# Shaping a minibinder for Helicobacter ATP synthase subunit delta

The target is the delta subunit of Helicobacter ATP synthase, or possibly one domain of it. The site is a largely helical surface with a hydrophobic patch bordered by glutamates.

Target sequence: MIELVAKKYAKALQDSFEAQDLEQVVQTLEGLVAFYENAEFVEIIQSPYYPSSFKEELLTSVLAEQDSKVRNLIRLLATHKRLGLLPHIYQDLLSWIQEKKSIYRGVLYANQEVSLEQLKHLEQEVSARLEVGLSLKVFVDEEMEGIKLDIPGLGLEIAFYRDSFFAQLKHHIMEAV

Starting binder, 78 residues in two helices: SRIARLLRQIRRTRNILDAIEFHIPTAERRDRALRGTDDPRARFVRIALRILRRSQRKYKRRLQRLIRALARELRRAA

Every structure and binding effect described here is computed rather than measured. Residues belong to the binder unless marked as the target's.

## Mutant 1

Leu52 touches target Phe35 and Val62, and Lys58 pairs with target Glu37. Do Leu52 to Arg and Lys58 to Gln compromise recognition?

Yes, predicted recognition is compromised, and the starting design remains the current lead. No reliable pose emerges, plausibly because a charge enters the hydrophobic patch while a salt bridge disappears.

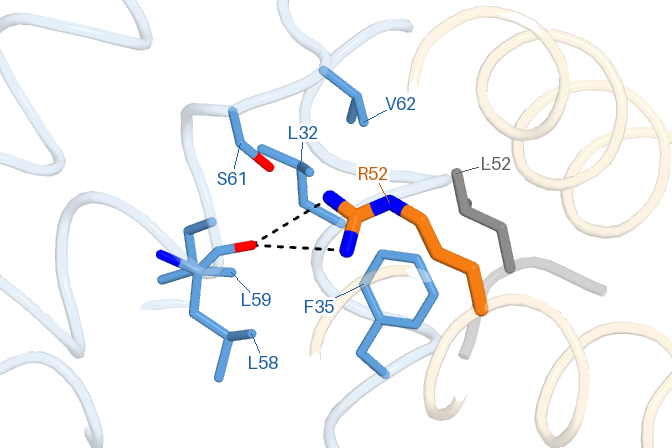
Leu52 to Arg, old side chain gray and new orange, with target Phe35, Leu58 and Val62 in blue. Here and below, any dashes link polar atoms that lie close in one sampled model; the text goes by what most predictions agree on, which may be fewer bonds.

## Mutant 2

Arg2 has no steady partner, Arg11 contacts target Tyr104 and Leu154, and Ile20 meets target Ala34. How do Arg2 to Phe, Arg11 to Lys and Ile20 to Leu affect recognition?

Predicted recognition suffers. The binder cannot be placed confidently, leaving the cause unclear.

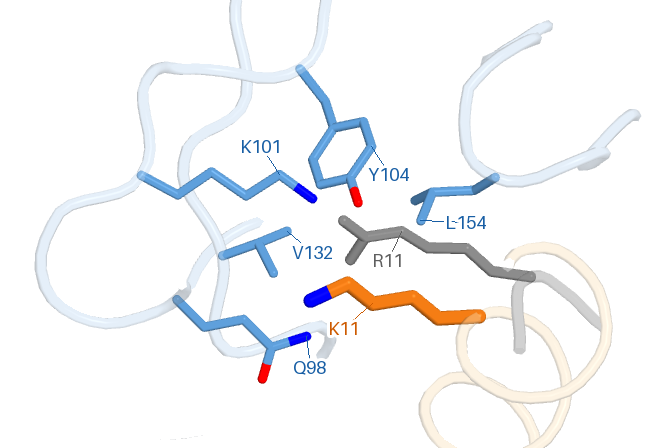
Arg11 to Lys, with target Tyr104 and Leu154.

## Mutant 3

Asn15 grazes target Glu30, Ala27 rests on target Val62, and Leu74 lacks steady contact. Do Asn15 to Asp, Ala27 to Gly and Leu74 to Arg improve or spoil binding?

They greatly improve predicted binding, and this becomes the current lead. The pose shifts: Thr26 settles against target Val62, which Gly27 only brushes, and Arg62 loses its salt bridge to target Glu37. These contacts do not readily explain the gain.

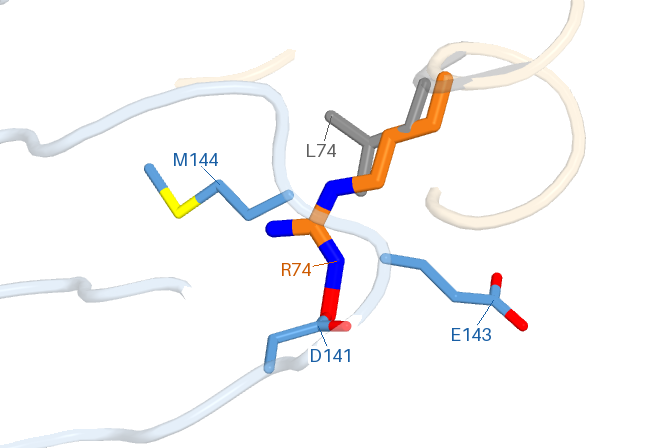
Leu74 to Arg, with the old binder overlaid on the new pose and target Asp141, Glu143 and Met144.

## Mutant 4

Ile20 touches target Ala34, Leu52 touches target Phe35 and Val62, and Ala77 has no steady partner. Do Ile20 to Met, Leu52 to Phe and Ala77 to Leu compromise recognition?

Yes, predicted recognition falls sharply. Met20 keeps its neighbour, while Phe52 trades target Val62 for target Gly31. The ring may fit this patch less well than leucine.

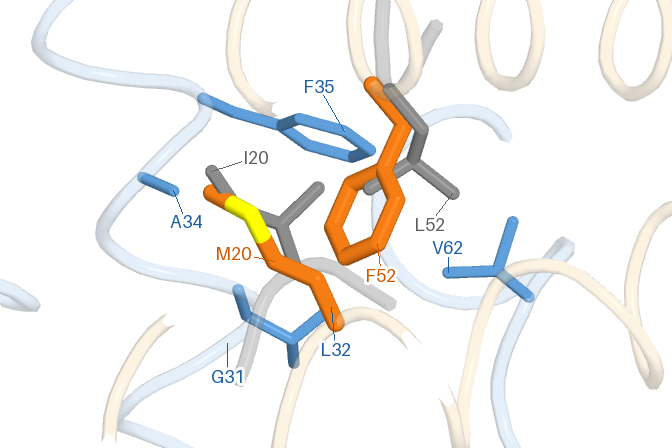
Leu52 to Phe and Ile20 to Met, with target Gly31, Ala34, Phe35 and Val62.

## Mutant 5

Phe44 lies against target Phe54, Glu57 and Leu58, and its backbone hydrogen-bonds to target Ser61, which Val45 grazes. What do Phe44 to Glu and Val45 to Met do to recognition?

Predicted recognition suffers badly. In a shifted pose, Met45 meets target Ser61, but Glu44 loses target Leu58 and the hydrogen bond. Repulsion from target Glu57 probably contributes.

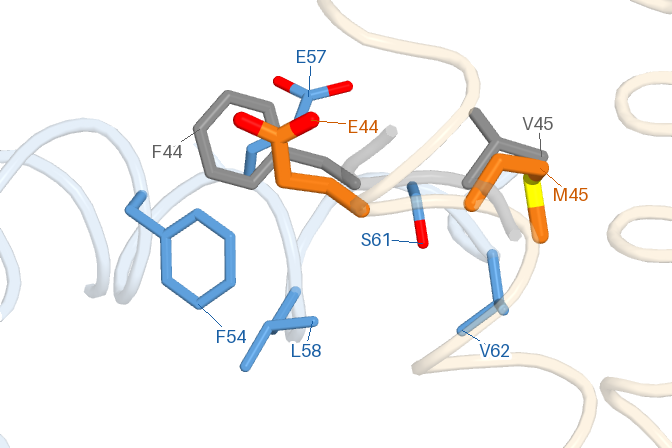
Phe44 to Glu and Val45 to Met, with target Phe54, Glu57, Leu58 and Ser61.

## Mutant 6

Arg43 leans on target Phe54, while Leu70 makes no lasting contact. Do Arg43 to Ile and Leu70 to Val help or spoil binding?

They severely spoil predicted binding, leaving no dependable pose. Isoleucine may lack arginine's reach, and both new side chains are beta-branched, which helices tolerate less well.

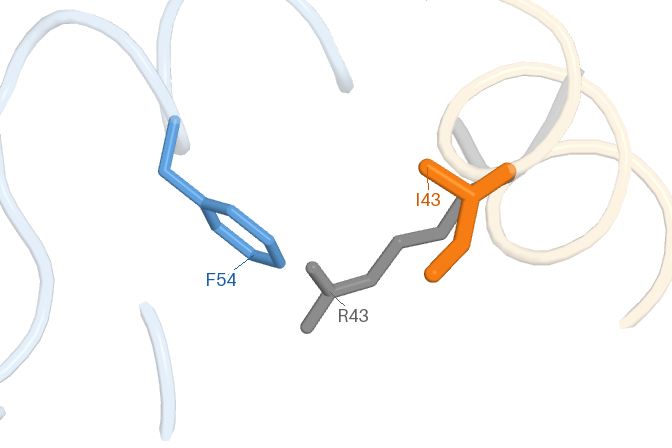
Arg43 to Ile, overlaid on the earlier pose, with target Phe54.

## Mutant 7

Arg11 now lies near target Lys137, Arg43 touches target Phe54, and Ile51 nestles among target Phe35, Asn38 and Phe41. Do Arg11 to Val, Arg43 to Ile and Ile51 to Met compromise recognition?

Yes, predicted recognition is much poorer. Met51 keeps those neighbours and adds target Glu40, but Val11 and Ile43 make no steady contact. Ile43 is again a suspect, though not tested alone.

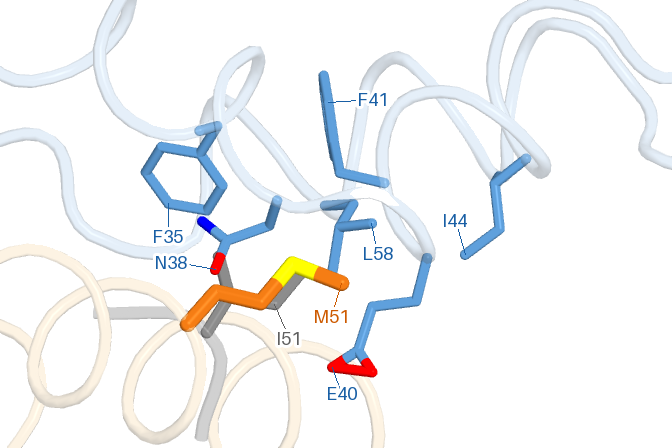
Ile51 to Met, with target Phe35, Asn38, Glu40 and Phe41.

## Mutant 8

Ser1 has no steady partner. Arg30 hydrogen-bonds to the backbone of target Ser61 and Leu63 and pairs with target Glu65, near target Arg71. How do Ser1 to Arg and Arg30 to Leu affect recognition?

Predicted recognition suffers greatly, and the placement becomes uncertain. Leucine's side chain cannot form those polar bonds, so an anchor is probably lost.

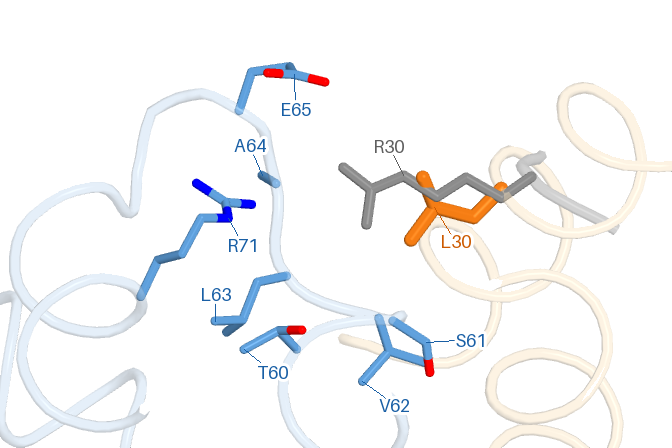
Arg30 to Leu, overlaid on the earlier pose, with target Ser61, Leu63 and Glu65.

## Mutant 9

His23 hydrogen-bonds to target Thr28's backbone and touches target Gly31, Leu32 and Val62. Ser55 skims target Ala34 and Asn38. Do His23 to Leu and Ser55 to Gln improve or spoil binding?

They improve predicted binding, and both join the current lead. Leu23 gives up target Thr28 but retains the nonpolar neighbours, while Gln55 hydrogen-bonds to target Asn38 and target Ala34's backbone. Leucine's hydrophobicity, glutamine's longer reach or both may help. Arg43 leaves target Phe54, so that contact seems dispensable here.

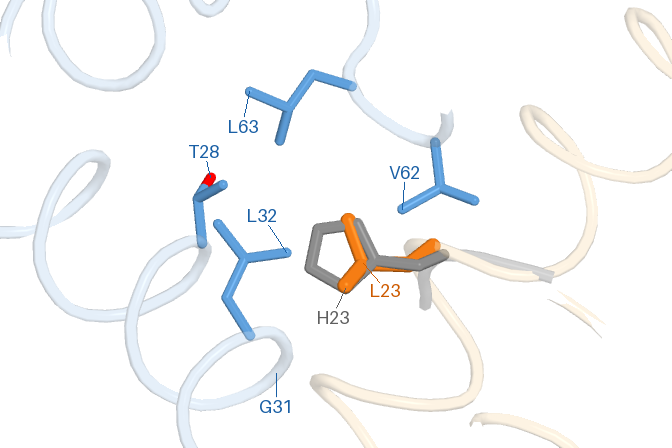
His23 to Leu, with target Thr28, Gly31, Leu32 and Val62.

## Mutant 10

Arg12 bonds with target Glu30 and Tyr90, Ala19 touches target Glu30, and Tyr59 hydrogen-bonds to target Glu37. Do Arg12 to Lys, Ala19 to Lys and Tyr59 to Leu compromise recognition?

Yes, predicted recognition drops steeply. Lys19 keeps its contact, but Lys12 and Leu59 disengage, and Lys58 releases target Glu37. These polar losses likely outweigh a new salt bridge from Arg54 to target Glu40.

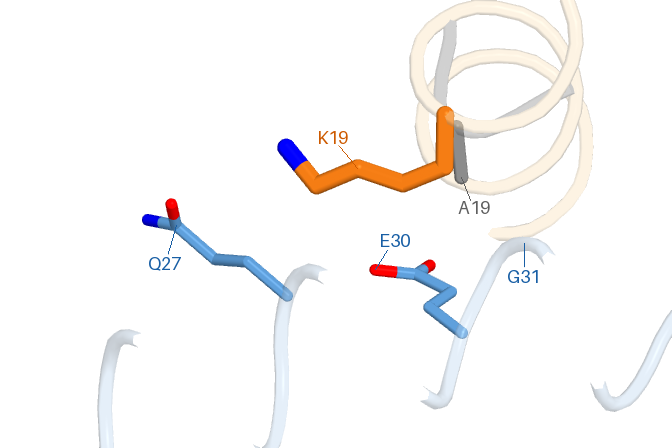
Ala19 to Lys, with the old binder overlaid on the new pose and target Gln27, Glu30 and Gly31.

## Mutant 11

Ile47 touches target Leu58, and Tyr59 hydrogen-bonds to target Glu37, which Arg62 brushes. What do Ile47 to Val, Tyr59 to Trp and Arg62 to Lys do to recognition?

Predicted recognition suffers heavily. Val47 still reaches target Leu58, but Lys62 disengages, and positions 55 and 59 lose their hydrogen bonds. Even conservative mutations can apparently unsettle this polar network.

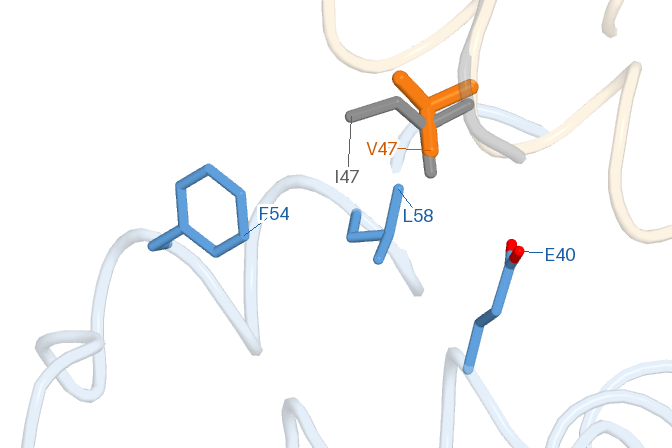
Ile47 to Val, with target Glu40, Phe54 and Leu58.

## Mutant 12

Phe22 grazes target Gln24, Phe44 covers target Phe54, Glu57 and Leu58, and Leu70 lacks a steady partner. Do Phe22 to Arg, Phe44 to Lys and Leu70 to His help or spoil binding?

They improve predicted binding, and all enter the current lead. Arg22 only skims target Gln27, and His70 stays unengaged. Lys44 preserves the packing and adds a salt bridge to target Glu57. That is the likeliest explanation, consistent with glutamate's poor showing here, although it is not isolated.

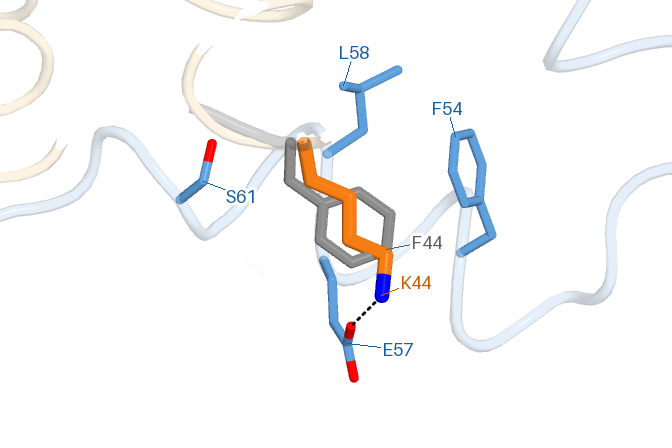
Phe44 to Lys, with target Phe54, Glu57 and Leu58.

## Mutant 13

Arg12 hydrogen-bonds to target Tyr90, Asp15 sits near like-charged target Glu30, and Arg30 grips the target backbone. Do Arg12 to Gln, Asp15 to Asn and Arg30 to Leu compromise recognition?

Yes, predicted recognition is severely compromised, with no trustworthy pose. Losing the arginines probably costs more than any relief of repulsion returns.

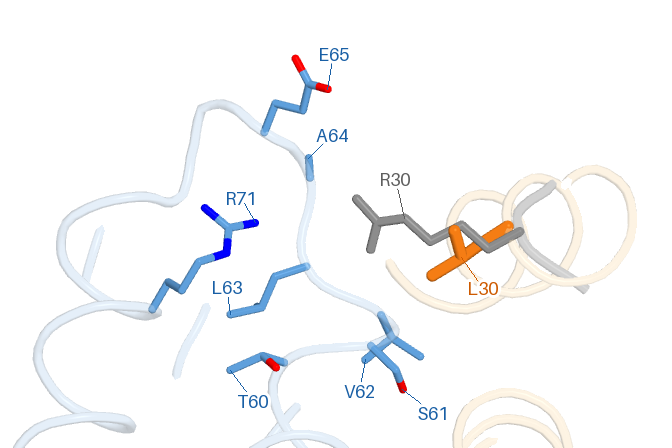
Arg30 to Leu, overlaid on the earlier pose, with target Ser61, Leu63 and Arg71.

## Mutant 14

Leu23 touches target Gly31, Leu32 and Val62, Arg30 holds the target backbone, and Lys44 pairs with target Glu57. How do Leu23 to Ser, Arg30 to Tyr and Lys44 to Tyr affect recognition?

Predicted recognition suffers greatly, and no clear arrangement emerges. Hydrophobic packing, hydrogen bonds and a salt bridge are plausibly lost together.

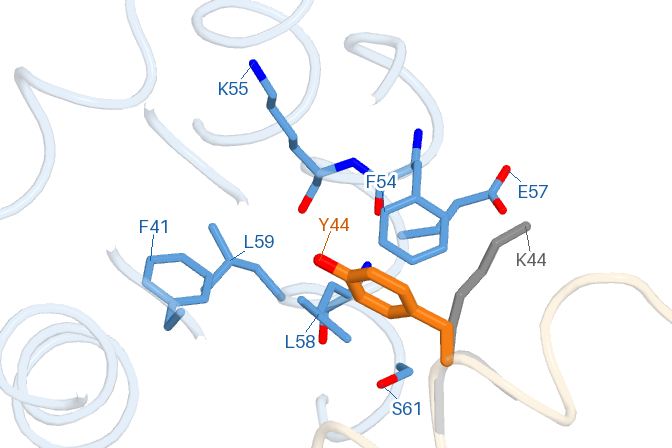
Lys44 to Tyr, overlaid on the earlier pose, with target Phe54, Glu57 and Leu58.

## Mutant 15

Ile51 contacts target Phe35, Asn38 and Phe41, and Arg62 again pairs with target Glu37. Do Ile51 to Asp and Arg62 to His improve or spoil binding?

They badly spoil predicted binding, leaving the pose unresolved. Burying a carboxylate against aromatic rings is probably costly, and mostly neutral histidine makes a poor salt-bridge partner.

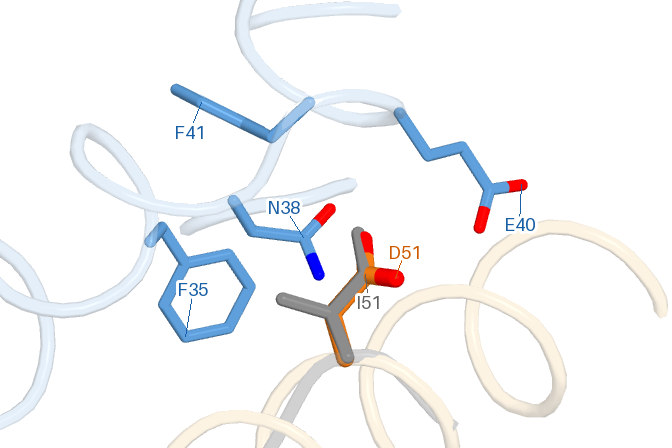
Ile51 to Asp, overlaid on the earlier pose, with target Phe35, Asn38 and Phe41.

## Mutant 16

Asp15 neighbours target Glu30, Leu52 spans target Phe35 and Val62, and Arg62 pairs with target Glu37. Do Asp15 to Tyr, Leu52 to Lys and Arg62 to Ala compromise recognition?

Yes, predicted recognition is far weaker. Tyr15 rests against target Glu30, but Lys52 loses target Val62 and Ala62 forfeits the salt bridge. Position 52 again seems to prefer leucine.

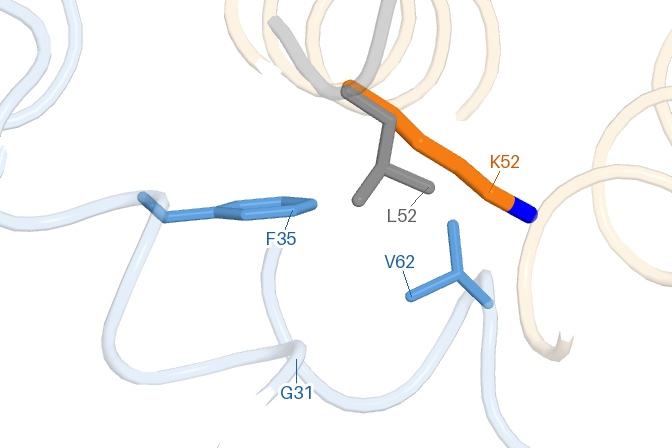
Leu52 to Lys, with target Gly31, Phe35 and Val62.

## Mutant 17

Asp15 lies near target Glu30, Ala48 touches target Phe35 and Leu58, and Arg62 pairs with target Glu37. What do Asp15 to Glu, Ala48 to Gly and Arg62 to Pro do to recognition?

Predicted recognition suffers. Glu15 remains near a like charge, Gly48 only brushes the patch, and positions 59 and 62 lose their bonds to target Glu37. Glycine and proline may also destabilise the helix.

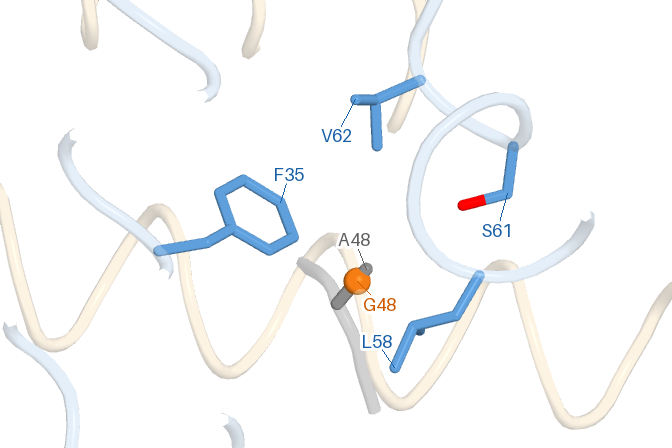
Ala48 to Gly, with the old binder overlaid on the new pose and target Phe35 and Leu58.

## What this target wants

Mutant 12 is the best overall, predicted to bind far better than the start. It carries Asn15 to Asp, Phe22 to Arg, His23 to Leu, Ala27 to Gly, Phe44 to Lys, Ser55 to Gln, Leu70 to His and Leu74 to Arg.

Final sequence: SRIARLLRQIRRTRDILDAIERLIPTGERRDRALRGTDDPRARKVRIALRILRRQQRKYKRRLQRLIRAHARERRRAA

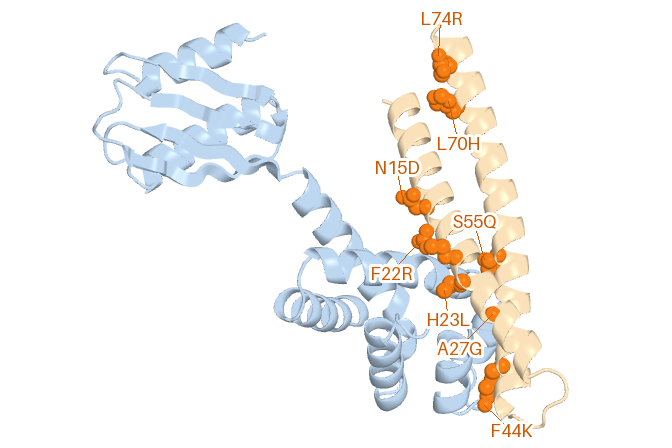
The final complex, target pale blue and binder pale orange, with side chains that differ from the start as orange spheres.

Because mutations came in groups, individual preferences are inferred. The predictions favor an aliphatic centre: Ile20 and Leu23 on the first helix, and Ile47, Ala48, Ile51 and Leu52 on the second, covering the surface around target Phe35, Leu58 and Val62.

Around it, they favor long polar side chains: Arg30 for the target backbone, Arg12 for target Tyr90, Lys44 for target Glu57, Gln55 for target Asn38, and Lys58, Tyr59 and Arg62 for target Glu37. They disfavor charge at positions 51 and 52, an aromatic ring at 52, an acid at 44, isoleucine at 43, replacing Arg30, and stripping target Glu37 of its partners.